The target is a polymerase nucleotidyl transferase domain-containing protein from Rhodothermales.

Target sequence: MNVYALKIIVVCSLMPTSSPFSTPVRRALSDAESALGEIYGDRLKKLIVYGSQARGEARPDSDVDLMIVLGGRVYPDEEAQRTSQLVIRLASEYGVALSPLHLSEENFERDRPLPRAARREGVVL

Starting minibinder: ELTFKERFKRIKKYYLEAFDDYYKDNGHPPKELRKLVLRIIKRNNDKFVDVYGDDFPEEFEELQ

All structures here are computer models, and every effect on binding is predicted from them rather than measured.

The first candidate carries Y22I and H28K. Binder Tyr22, in helix 1, rests against the target's Ile88, Arg89 and Ser92, while loop residue His28 has no stable contact. The pair is predicted to weaken binding. Ile22 keeps target Ile88 and reaches Gln85 but gives up Arg89 and Ser92, suggesting that the ring covers this helix better.

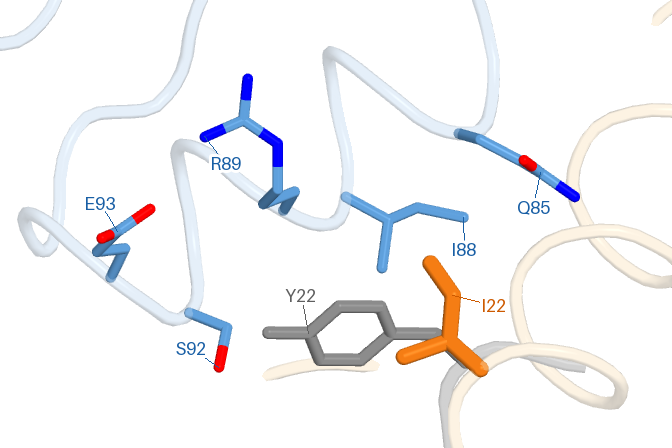
Y22I, with the old side chain gray, the new one orange, and target residues including Gln85, Ile88, Arg89 and Ser92 blue. Only one of the repeated predictions is pictured each time, with dashes for its possible hydrogen bonds; the text goes by what most predictions agree on, which may be fewer bonds.

Next come E17K and L33F. Binder Glu17 is clear of the target, and Leu33, in helix 2, touches target Ala91 and Ser92. Predicted binding is about the same, so the starting design remains the current lead. Phe33 meets target Ile88 and Ala91, apparently an even trade.

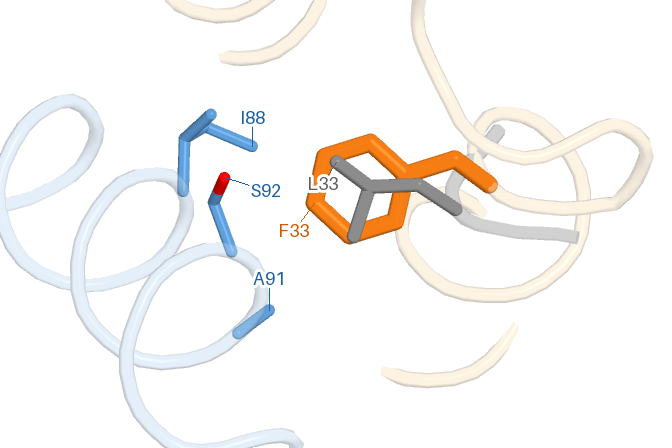
L33F beside target Ile88, Ala91 and Ser92.

L2K and F56I alter the binder's loops, where Leu2 grazes target Asp77 and Phe56 makes no lasting contact. Together they are predicted to weaken binding. Neither new residue engages the target, and binder Tyr52 loses its hold on target Pro76 and His102. The loops may help position other interface residues.

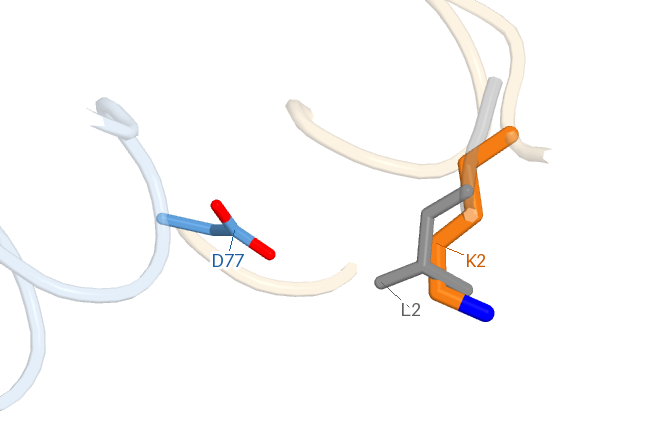
L2K near target Asp77.

K47Y is paired with E58W, which lies off the interface in helix 3. Binder Lys47, in helix 2, forms a salt bridge with target Asp65, hydrogen-bonds to Tyr50 and Ser99, and leans on Leu101 and Leu114. The prediction hardly moves, and neither swap is kept. Tyr47 covers target Leu101 and Leu103 and hydrogen-bonds to Asn107, perhaps just offsetting the lysine's lost contacts.

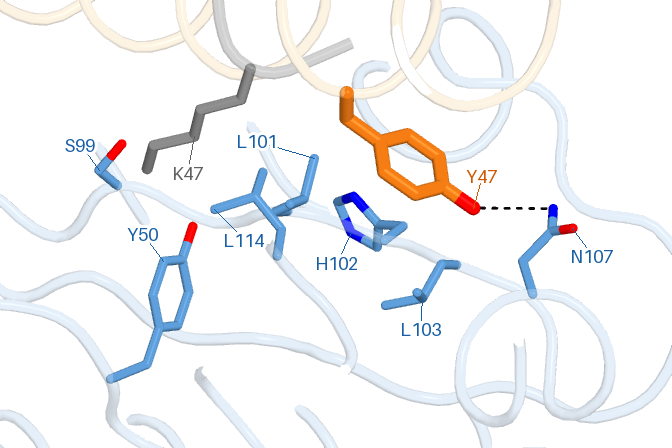
K47Y among target Tyr50, Ser99, Leu101, Leu103 and Asn107.

Y22D and L33N replace the binder's tyrosine along target Ile88, Arg89 and Ser92 and its leucine beside Ala91 and Ser92. Weaker binding is predicted. Asp22 still touches target Ile88 and hydrogen-bonds to Ser92, but Asn33 loses contact. Small polar groups probably cover this partly hydrophobic surface poorly.

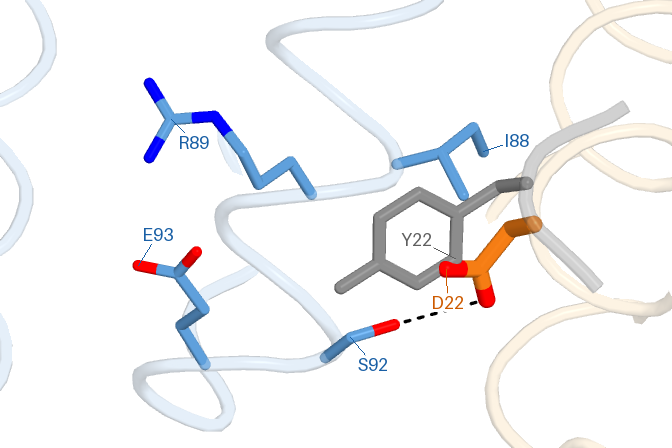
Y22D beside target Ile88, Arg89 and Ser92.

K47L and Y52H both fall in helix 2. Binder Lys47 links target Asp65, Tyr50 and Ser99 with the neighboring leucines, while Tyr52 touches target Pro76 and hydrogen-bonds to the His102 backbone. This candidate is predicted to strengthen binding and becomes the current lead. Leu47 settles among target Leu101, Leu103 and Leu114, and His52 has no steady partner. Matching a hydrophobic side chain to that leucine patch is a plausible reason, though neither swap is tested alone.

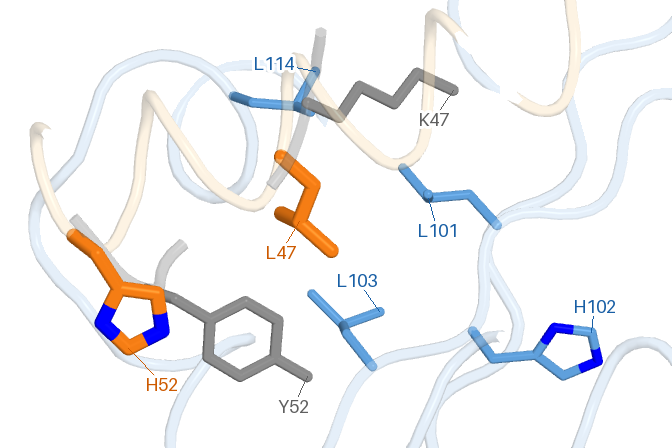
K47L and Y52H near target Leu101, His102, Leu103 and Leu114, with the old binder overlaid on the new pose.

In helix 1, Y14W changes a tyrosine lying against target Asp77 and Gln81, and D21G removes an aspartate hydrogen-bonded to target Gln85. The swaps are predicted to weaken binding. Trp14 adds contacts with target Ala80 and Ser84, but Gly21 loses the hydrogen bond. Glycine also tends to destabilize helices, which could mask any benefit from the larger ring.

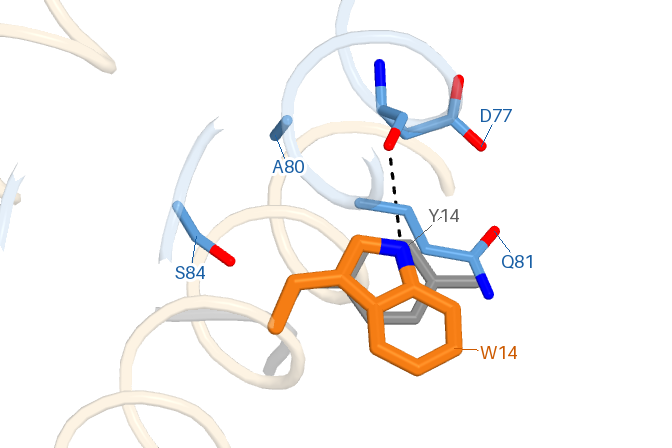
Y14W beside target Asp77, Ala80, Gln81 and Ser84.

L33F and L47F put aromatic rings in place of two binder leucines, one touching target Ala91 and the other Leu101, Leu103 and Leu114. Stronger binding is predicted, and both swaps enter the current lead. Phe33 lies on target Ile88, while Phe47 spans target Leu101, Leu103, Asn107 and Pro115. New polar links join binder Arg43 to target Tyr50, binder Asn44 to the target's Pro100 backbone, and binder Asp50 to target Arg112. The rings may jointly seat helix 2 better, since L33F brought no clear gain earlier.

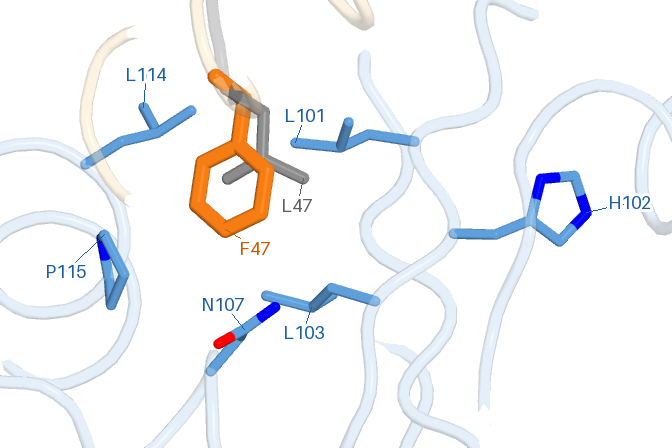
L47F among target Leu101, Leu103, Asn107 and Pro115.

The next candidate combines E1V and I40K. Binder Glu1 only brushes target Tyr75, whereas Ile40, in helix 2, sits against the target strand at Ser99 and Pro100. The combination is predicted to weaken binding sharply. Lys40 meets target Val87 and Leu98, the pose shifts, and binder Arg43, Asn44 and Phe47 each lose contact with a target partner. A charge in such hydrophobic surroundings is the likely cause.

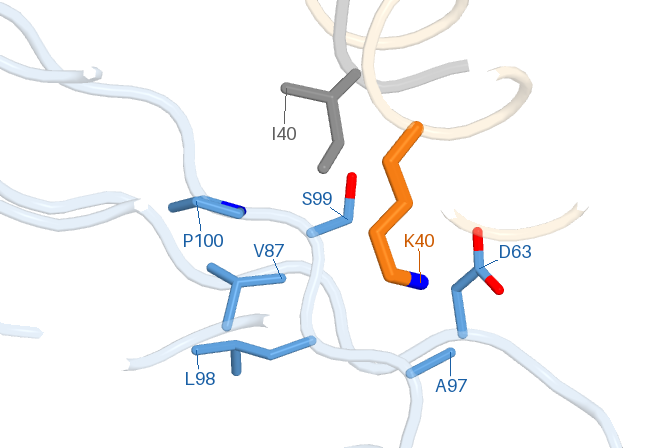
I40K near target Val87, Leu98, Ser99 and Pro100.

F47L removes the binder's ring from target Leu101, Leu103, Asn107 and Pro115, and V51E replaces a valine touching target Arg110. Predicted binding is essentially unchanged, and the current lead stands. Leu47 retains those partners except Asn107, while Glu51 disengages. Leucine therefore seems an adequate cover for this patch.

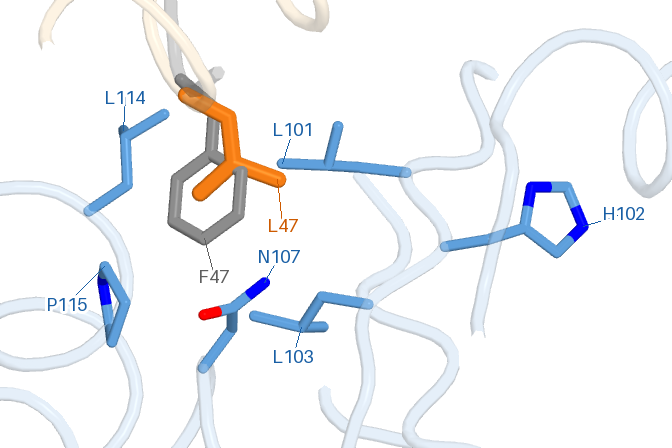
F47L among target Leu101, Leu103, Asn107 and Pro115.

Y14N and D50E change binder Tyr14, which lies on target Asp77 and Gln81, and binder Asp50, the salt-bridge partner of target Arg112. These swaps are predicted to weaken binding. Asn14 keeps target Gln81 and hydrogen-bonds to the Asp77 backbone. Glu50 runs along the target's Arg112, Pro113 and Leu114, gaining hydrogen bonds but lacking the salt bridge. Losing that bridge, the ring or both may outweigh the additions.

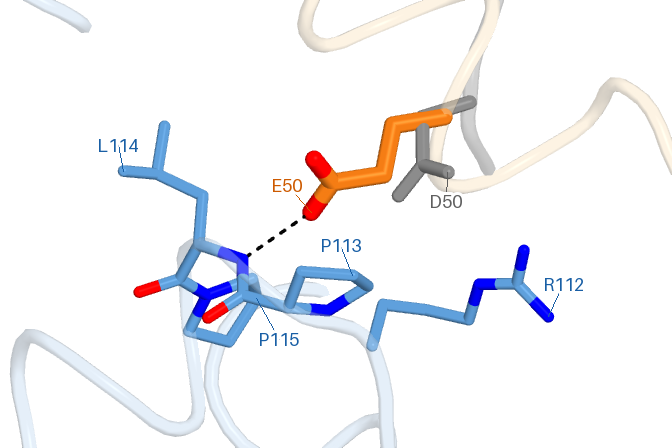
D50E beside target Arg112, Pro113, Leu114 and Pro115.

F33L and F47T take away the binder's rings on target Ile88 and on the patch around Leu101 and Leu103. Much weaker binding is predicted. Leu33 only skims the target, and Thr47 touches target Leu101 and Leu114 but misses Leu103, Asn107 and Pro115. Threonine is probably too small and polar for a site that accepts leucine, though the loss at position 33 may contribute.

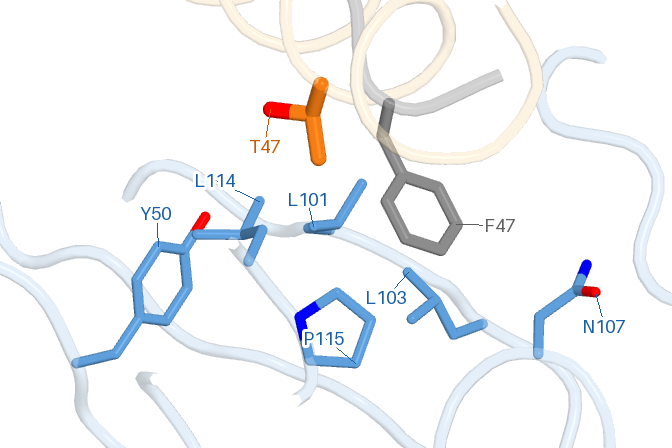
F47T among target Leu101, Leu103, Leu114 and Pro115.

F33V comes with R43N. Binder Phe33 rests on target Ile88, and Arg43, also in helix 2, pairs with target Asp65 and hydrogen-bonds to Tyr50. The candidate is predicted to weaken binding. Val33 scarcely reaches the surface, and Asn43 exchanges the arginine's partners for a hydrogen bond to target Ser99. Either loss of reach could be responsible.

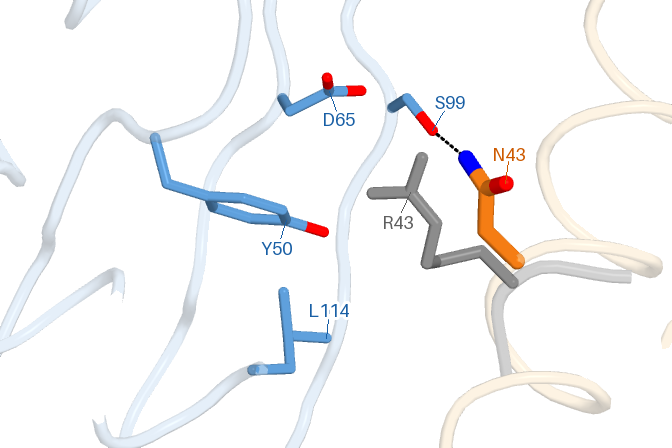
R43N near target Tyr50, Asp65 and Ser99.

E1M and F33W alter the binder's first residue, in glancing contact with target Tyr75, and its ring on target Ile88. Binding is predicted to weaken. Met1 now lies against target Tyr75, and Trp33 touches target Ala91 as well as Ile88. These added contacts do not explain the result.

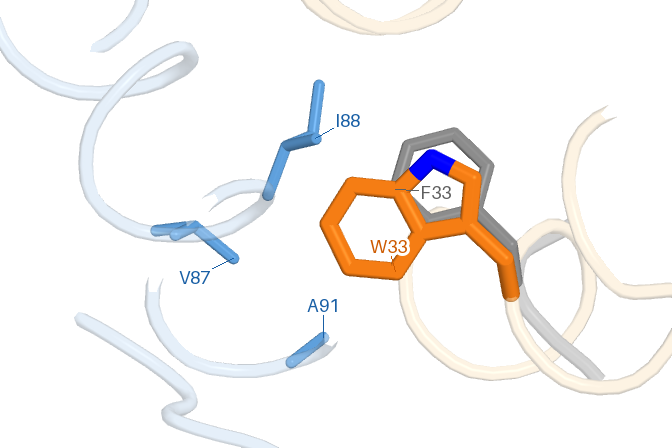
F33W beside target Val87, Ile88 and Ala91.

L2F changes the binder's loop leucine that grazes target Asp77, and I40K replaces its isoleucine on target Ser99 and Pro100. A large loss of binding is predicted. Phe2 stays marginal, Lys40 meets target Leu98 and Ser99, and binder Arg43, Asn44 and Phe47 again lose interactions. Similar results with different accompanying swaps point to the lysine.

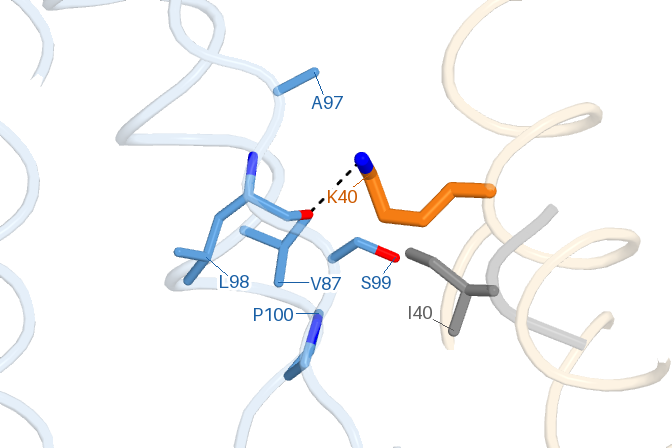
I40K near target Ala97, Leu98, Ser99 and Pro100.

N44D is paired with F47L. Binder Asn44 hydrogen-bonds to the target's Pro100 backbone and touches Leu101, beside the patch under binder Phe47. The pair is predicted to weaken binding greatly. Asp44 hardly reaches target Pro100, and Leu47 keeps only target Leu101. Because F47L was tolerated earlier, N44D is the likelier cause: aspartate adds a charge and lacks the amide that can donate a hydrogen bond to a backbone carbonyl.

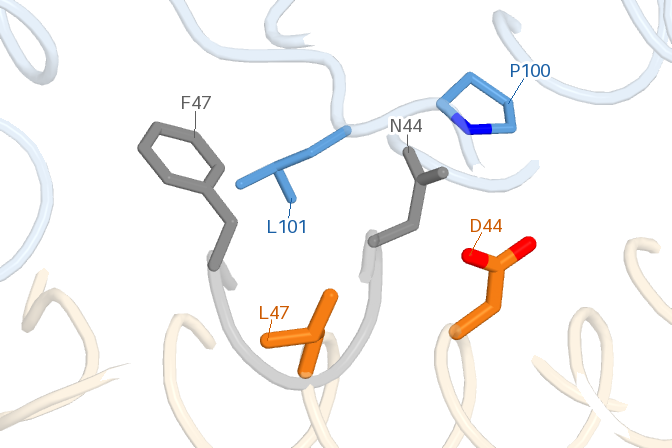
N44D and F47L near target Pro100 and Leu101, with the old binder overlaid on the new pose.

The best design overall is the lead produced by L33F and L47F. It differs from the start by L33F, K47F and Y52H and is predicted to bind more strongly, with a confidently modelled interface.

Final minibinder: ELTFKERFKRIKKYYLEAFDDYYKDNGHPPKEFRKLVLRIIKRNNDFFVDVHGDDFPEEFEELQ

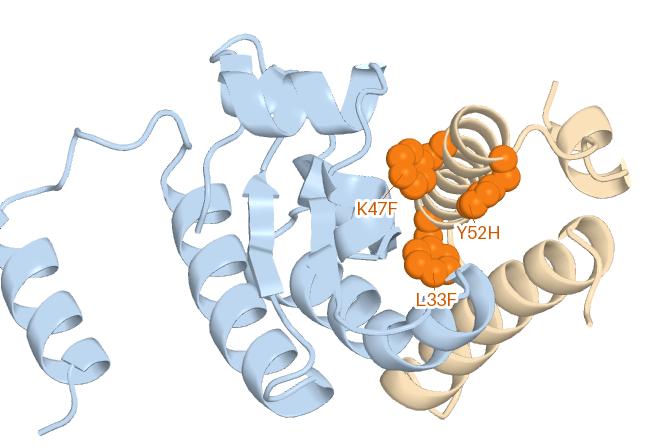
The final complex, with the target pale blue, the binder pale orange and side chains changed from the start as orange spheres.

The predictions favor a binder whose helix 2 lays hydrophobic side chains along the target's strand and neighboring helix. Binder position 47 suits phenylalanine or leucine over target Leu101 and Leu103, position 40 suits isoleucine against target Ser99 and Pro100, and position 33 suits phenylalanine on target Ile88. Between them, the favored polar residues are binder Asn44, for the target's Pro100 backbone, and binder Arg43, for target Asp65 and Tyr50.

On helix 1, the predictions favor keeping Tyr14 by target Asp77 and Gln81, and Tyr22 along target Ile88, Arg89 and Ser92. Binder Arg7 and Arg10 pair with target Asp77, and binder Ile11 and Tyr15 add packing, although these were never varied.

Since every swap came with another, preferences at single positions are inferences. The strongest predicted warnings are against lysine at binder position 40, aspartate at 44 and threonine at 47. Candidates that shorten 22 or 43, put glycine at 21, or replace Phe33 also fare worse, and extra contacts alone are no assurance of stronger predicted binding.